Substitutions in a minibinder against a DUF7574 domain-containing protein

The target is a DUF7574 domain-containing protein from unclassified Caudoviricetes.

Target sequence: MALVTKFNYETMTNEAVPGTEDFIAVHDFYGGGYDWSSFHAYYSPSARRFFWYTDSGCSCYGPMESVDSIGDFEVGSREDLIRAWNAWAVVTRDYDVTLDEKISGALEIRRFKEAA

Starting binder: MSLAEKKFEIIQRAAYRVINSSHDEGIEEYFGSEEALDEFMELLIKRYKKFKKDPSEENLEDFFDELLDFVEKKMKDEKVKESLKNLIKELKKQ

In silico complex, binder last:
């Protein structure tokens, strides 16, 4: 089952976002309340690269609704992803992501095991 | 927010800044190894969870003692070690 999907109103089905079919979850963070912030990170075994997407919004829509293809993601190495998470965490308000969550997220990315 | 809670926040934020700086300046320079960085991060997560359950002066002092021991024995960069040690000593005086 694909991790990144978008509802297709012509077929009335959820379909994988093109290019993301082999994504493995690395770190999936959602924080806040009425106003929310999120950070979504994946690994593609075929590309041997990490992909991530950040989002924010209010209760009127959910994370990643604007994602149409793999081209909408940032891409890079594990080190690039760690830097991206840390940079995002620094600028994201403490209400949405606590210090414990910032540290735990970085450690989760550092410990992700690249399989196949 | 109690005085113990304020002190806890101060040292946790300082430690997080050290973690972030190590990624920019060099993990080996700050900690000597990536394993030591991971141990530091695990210590912070452990003590955050413990202090959240019981934000007592006793838990704060135990955290300070464990952190001082780690800084002295496991960190490499002398400026970073001195900065953290001095902050902890200052907070203990208050």
């Amino acid at each position: 089952m694909a991790l990144v999907t978008k509802f297709n109103y012509e077929t009335m089905t959820n379909e994988a976002v093109p290019g993301t079919e082999d994504f493995i979850a690395v770190h999936d963070f959602y924080g806040g309340g009425y106003d929310w912030s999120s950070f979504h990170a994946y690994y593609s075994p075929s590309a041997r690269r990490f992909f991530w997407y950040t989002d924010s919004g209010c209760s009127c829509y959910g994370p990643m609704e604007s994602v149409d293809s793999i081209g909408d993601f940032e891409v890079g190495s594990r080190e690039d992803l760690i830097r991206a998470w840390n940079a995002w965490a620094v600028v994201t308000r403490d209400y949405d992501v606590t210090l414990d969550e910032k540290i735990s997220g970085a450690l989760e990315i550092r410990r992700f095991k690249e399989a196949a | 927010m109690s005085l113990a809670e304020k002190k806890f926040e101060i040292i946790q934020r300082a430690a997080y800044r050290v973690i972030n700086s190590s990624h920019d300046e060099g993990i080996e320079e700050y900690f000597g190894s990536e394993e030591a960085l991971d141990e530091f991060m695990e210590l912070l997560i452990k003590r955050y969870k413990k202090f959240k359950k019981d934000p007592s002066e006793e838990n704060l002092e135990d955290f300070f003692d464990e952190l001082l021991d780690f800084v002295e024995k496991k960190m490499k960069d002398e400026k970073v070690k001195e900065s953290l040690k001095n902050l902890i000593k200052e907070l203990k005086k208050q």

All structures and binding outcomes here come from computational prediction, not measurement.

1. The E34R and E42A mutant shows far poorer predicted binding. In the starting binder, these third-helix glutamates form salt bridges with target R110 and R111, respectively. The mutant has no reliable bound position. Removing both acids and adding a positive charge near arginines plausibly hurts, but the two effects cannot be separated.

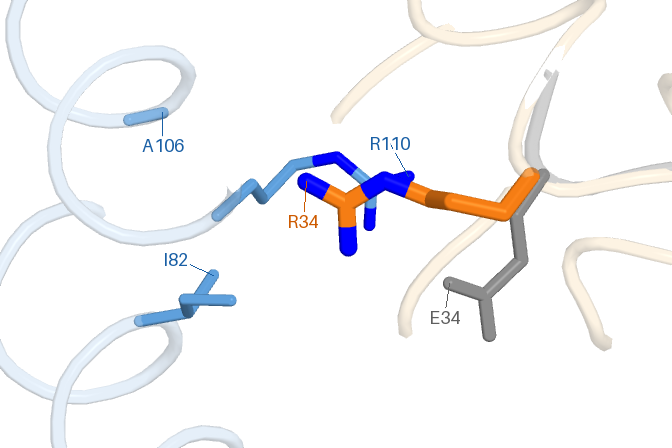
E34R overlaid on the earlier pose near target I82, A106 and R110, with the old side chain gray, the new one orange and target residues blue. Dashes in these pictures mark polar contacts in a single prediction; the discussion ignores those that don't recur across predictions.

2. Relative to the starting design, E42N greatly weakens the predicted association. Glutamate lies against target R111 and pairs with its charge; with the shorter, neutral asparagine, the binder cannot be placed confidently. The lost pairing may contribute, though one substitution cannot establish that charge is essential here.

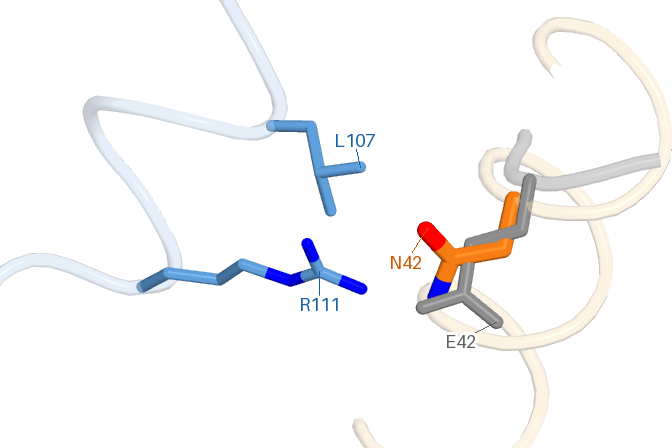
E42N beside target L107 and R111.

3. Predicted affinity after R13H and M41R stands far below that of the starting design. Binder R13, in the first helix, forms a salt bridge with target D94, while M41 nestles among target I103, A106, L107 and R110. No dependable complex emerges. Arginine seems ill suited to that largely hydrophobic patch, but R13H may share responsibility.

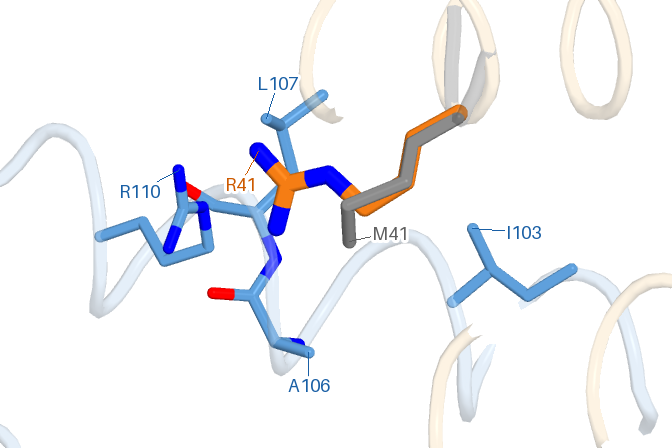
M41R overlaid on the earlier pose among target I103, A106, L107 and R110.

4. The E9M and E42D mutant shows poorer predicted binding. Binder E9 has no consistent partner, whereas methionine reaches target L99. Aspartate keeps the salt bridge to target R111 but loses glutamate's close packing, perhaps because it is shorter. Either substitution could account for the decline.

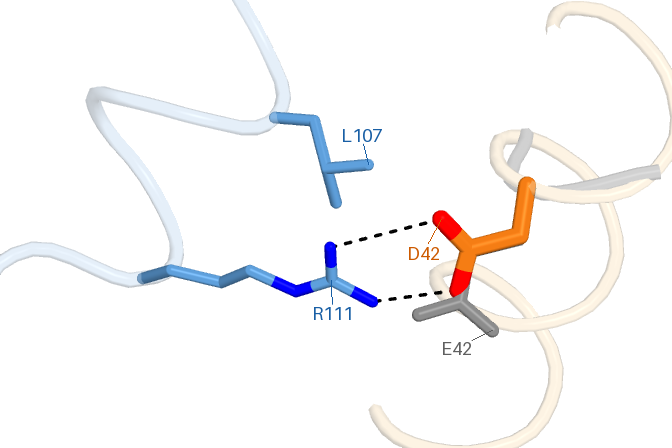
E42D beside target L107 and R111.

5. Relative to the starting design, H23Q with D62N strengthens the predicted association. Binder H23 rests against target I82 and makes a backbone hydrogen bond with target R83; glutamine only grazes target I82, N86, A106 and R110. Position 62, in the binder's fourth helix, has no stable target contact before or after. These contacts do not explain the gain. Both substitutions carry forward into the best design so far.

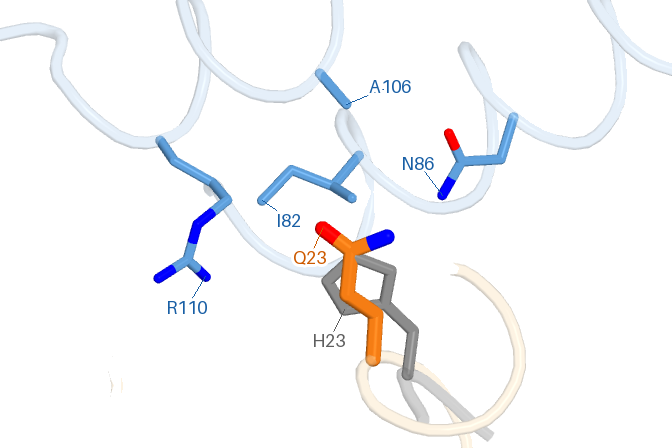
H23Q among target I82, N86, A106 and R110.

6. Predicted affinity after I27L and E42D stands far below that of the best design so far. Binder I27, in the second helix, only brushes target R110, and E42 pairs with target R111. The mutant's placement is uncertain. Both mutants containing E42D lose ground, which casts suspicion on aspartate without isolating it.

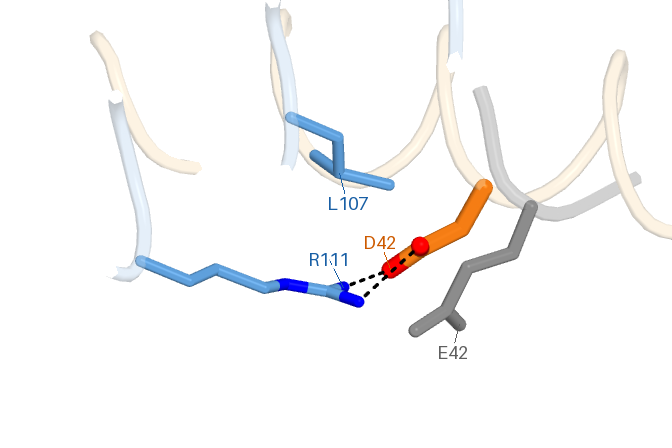
E42D near target L107 and R111.

7. The Q23H mutant shows poorer predicted binding. Histidine replaces glutamine's light contacts with packing against target I82, but the original hydrogen bond to target R83 does not return. Because binder N62 remains, this comparison isolates position 23: glutamine is preferred in this background, and stays.

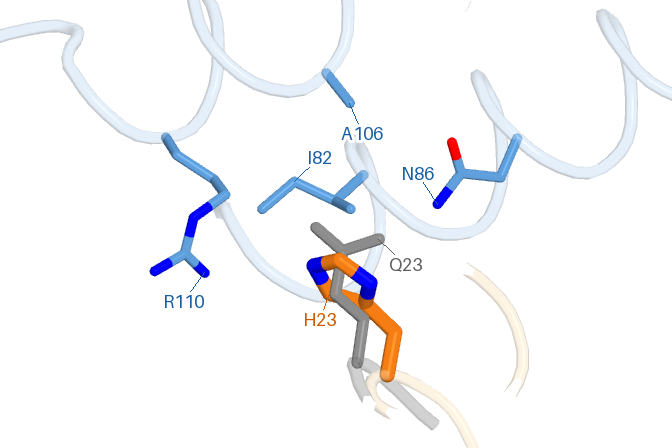
Q23H among target I82, N86, A106 and R110.

8. Relative to the best design so far, N20S with L37W greatly weakens the predicted association. Binder N20 sits against target N86, and L37 against target R110. The mutant yields no trustworthy binding arrangement. Serine may be too small or tryptophan too bulky; this pair cannot tell us which.

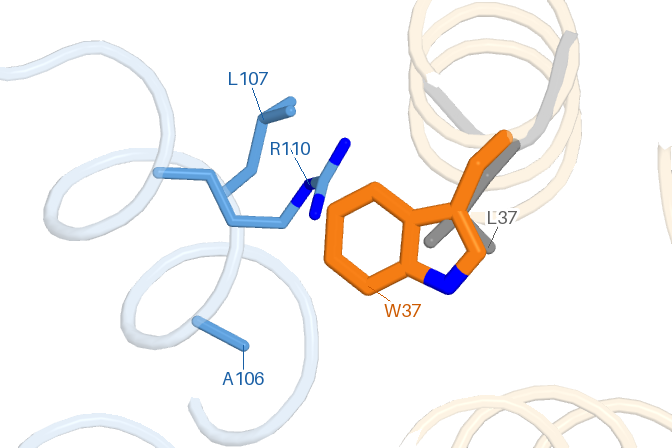
L37W overlaid on the earlier pose near target A106, L107 and R110.

9. Predicted affinity after N20V and Q23H stands above that of the best design so far. Valine keeps asparagine's contact with target N86. Histidine now meets target I82, makes the backbone hydrogen bond with target R83 and adds a hydrogen bond to target R110, while binder Q12 gains contact with target L99. Compare mutant 7, which differs only at position 20: valine turns a loss into a gain, perhaps by seating the first helix better. Both substitutions are kept.

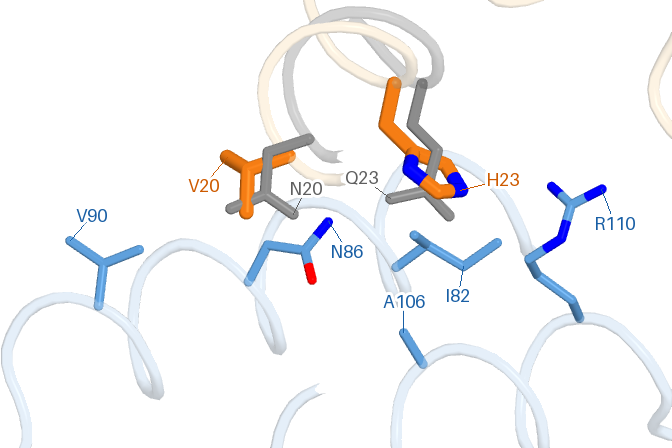
Q23H and N20V near target I82, N86, V90, A106 and R110.

10. The E9L mutant shows poorer predicted binding. Binder E9 lies near the similarly charged target D94, so removing it looks helpful. Yet leucine only skims target L99, and binder Q12 loses its contact there. Binder Y16 gains a hydrogen bond to target N86, apparently too little to compensate.

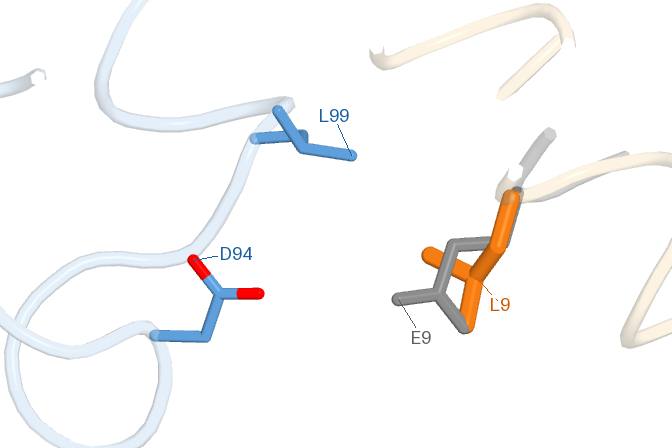
E9L near target D94 and L99.

11. Relative to the best design so far, Y16F strengthens the predicted association. Both rings lie against target V90, L99, K102 and I103, and binder V20 now also reaches target V90. Dropping the hydroxyl probably suits these mostly nonpolar surroundings and lets the helix settle closer. F16 carries forward.

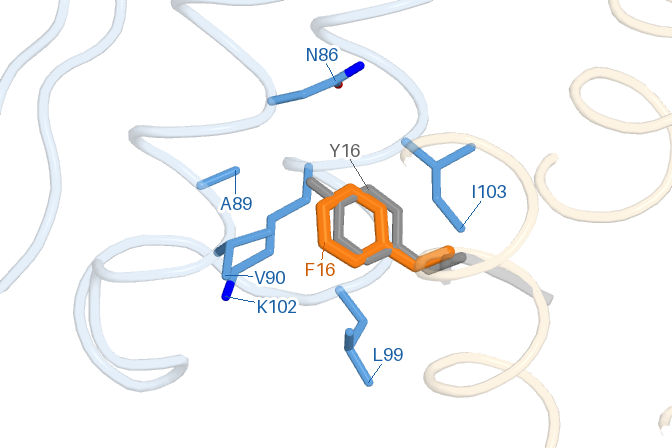
Y16F among target N86, A89, V90, L99, K102 and I103.

12. Predicted affinity after H23L stands far below that of the best design so far. Histidine engages target I82, R83 and R110; with leucine, no convincing complex forms. Leucine's side chain cannot hydrogen-bond, whereas those of histidine and glutamine can, suggesting that this position needs some polarity.

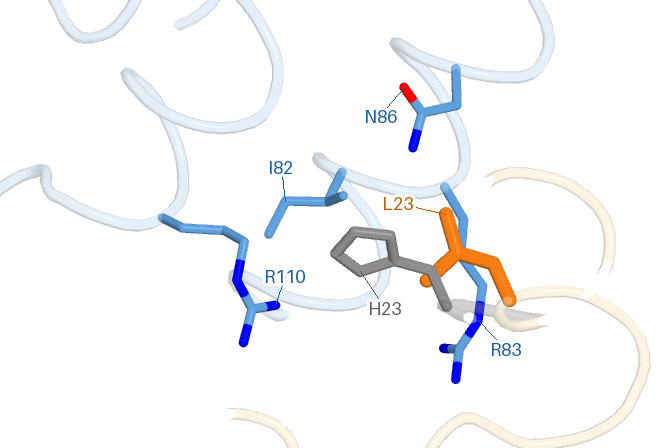
H23L near target I82, R83, N86 and R110.

13. The E9R and R13H mutant shows poorer predicted binding. The salt bridge to target D94 moves from binder position 13 to 9, while H13 hydrogen-bonds to target D94 and still touches target L99. Binder D24 gains a salt bridge with target R83, and binder Y48 reaches target L99. However, binder F16 and V20 both lose target V90, which may outweigh those gains.

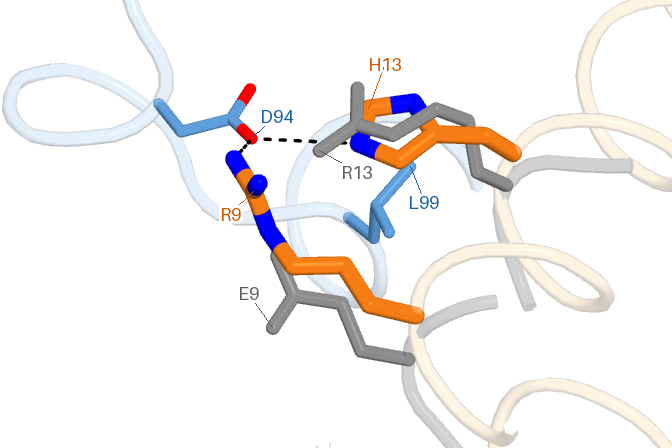
R13H and E9R near target D94 and L99.

14. Relative to the best design so far, D38N with E42T leaves the predicted association about the same, and neither is kept. Binder N38 retains contact with target L107, and the salt bridges from positions 38 and 42 become hydrogen bonds to target R110 and R111, respectively. Neutral polar partners can apparently serve here together, so charge loss alone is an incomplete explanation for E42N.

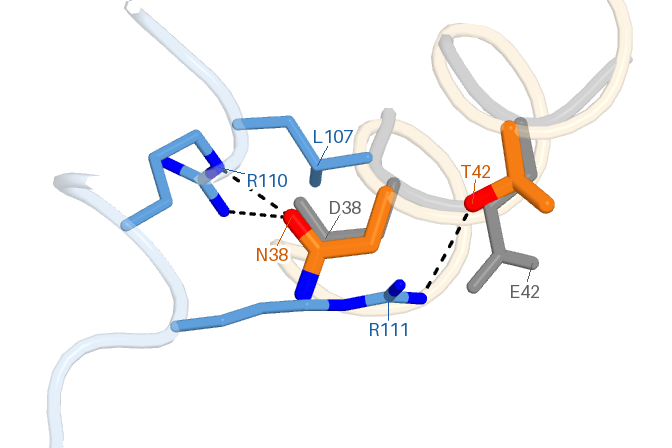
D38N and E42T beside target L107, R110 and R111.

15. Predicted affinity after V20I stands far below that of the best design so far. Isoleucine keeps valine's contact with target N86 but loses target V90. Binder F16 also loses target V90, and binder Q12 loses target L99. One extra carbon seems enough to disturb the first helix's fit.

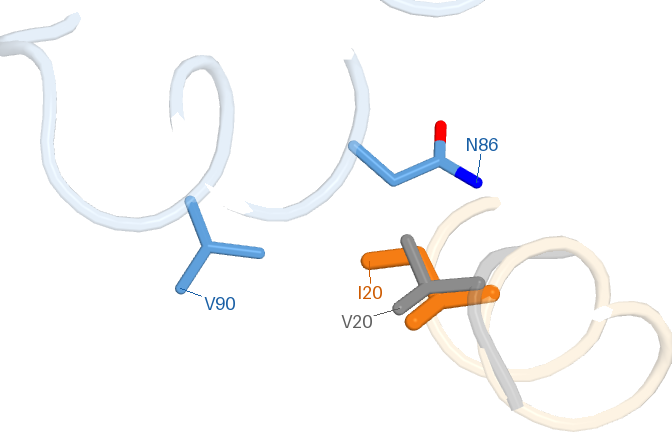
V20I beside target N86 and V90.

16. The L37F mutant shows far poorer predicted binding. Like leucine, phenylalanine leans on target R110, but binder H23 loses its hydrogen bond to that arginine. Binder Q12 and V20 lose target L99 and V90, respectively, although binder D24 gains a salt bridge with target R83. The larger ring probably shifts the interface, consistent with the result for the tryptophan-containing mutant.

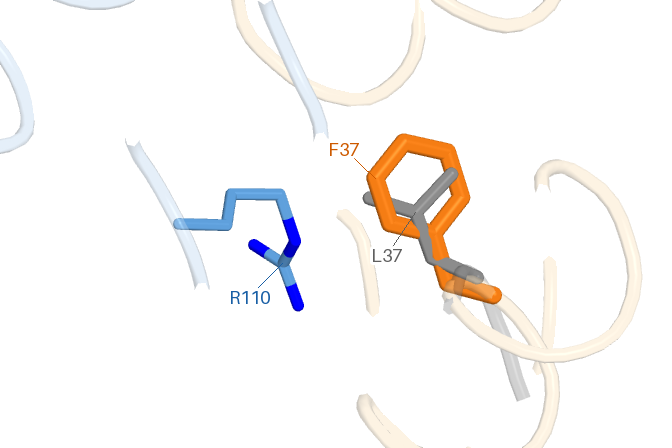
L37F beside target R110.

17. Relative to the best design so far, D24R with D38R greatly weakens the predicted association. Binder D24 lightly touches target R83, while D38 contacts target L107 and forms a salt bridge with target R110. The mutant has no well-defined bound position. Repulsion from the target's arginines is a likely cause, though neither substitution is tested alone.

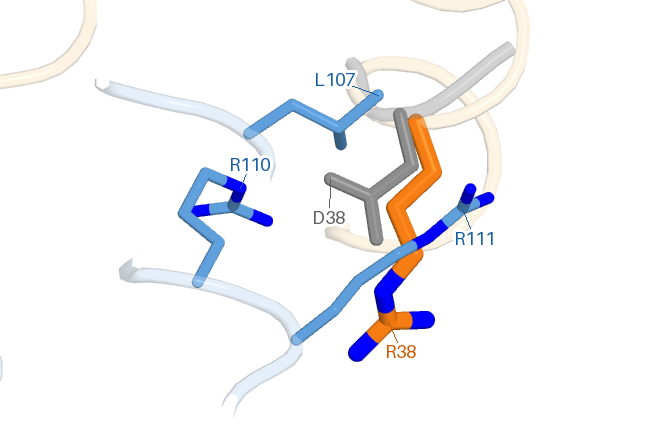
D38R overlaid on the earlier pose near target L107, R110 and R111.

The best design overall is mutant 11, which differs from the start by Y16F, N20V and D62N. Its predicted binding is far better than the start's, and its interface is modelled with confidence.

Final binder: MSLAEKKFEIIQRAAFRVIVSSHDEGIEEYFGSEEALDEFMELLIKRYKKFKKDPSEENLENFFDELLDFVEKKMKDEKVKESLKNLIKELKKQ

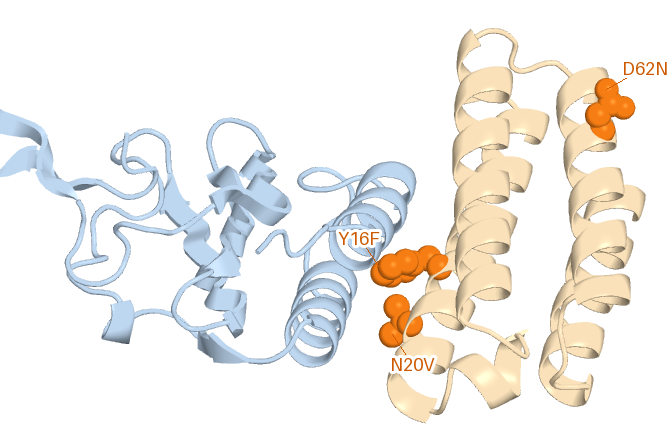
The final complex, with the target pale blue, the binder pale orange and side chains differing from the start as orange spheres.

Against this target, the predictions favor a snug hydrophobic center with polar partners around it. On the binder's first helix, they favor phenylalanine at 16 against target V90, L99, K102 and I103, and compact valine at 20 against target N86 and V90. Position 23 prefers a polar side chain, with histidine in the best design, and binder R13 pairs with target D94. Binder I19, M41, L44 and I45 surround target I103, although the mutants say little about their individual importance.

Facing target R110 and R111, the predictions favor leucine at binder position 37 and retaining the acids at 34, 38 and 42, with N38 and T42 together an equally good alternative. They disfavor isoleucine at 20, leucine at 9 or 23, aromatic bulk at 37 and asparagine at 42. Aspartate at 42 and new arginines facing the target's arginines also look best avoided, though that evidence comes only from paired substitutions.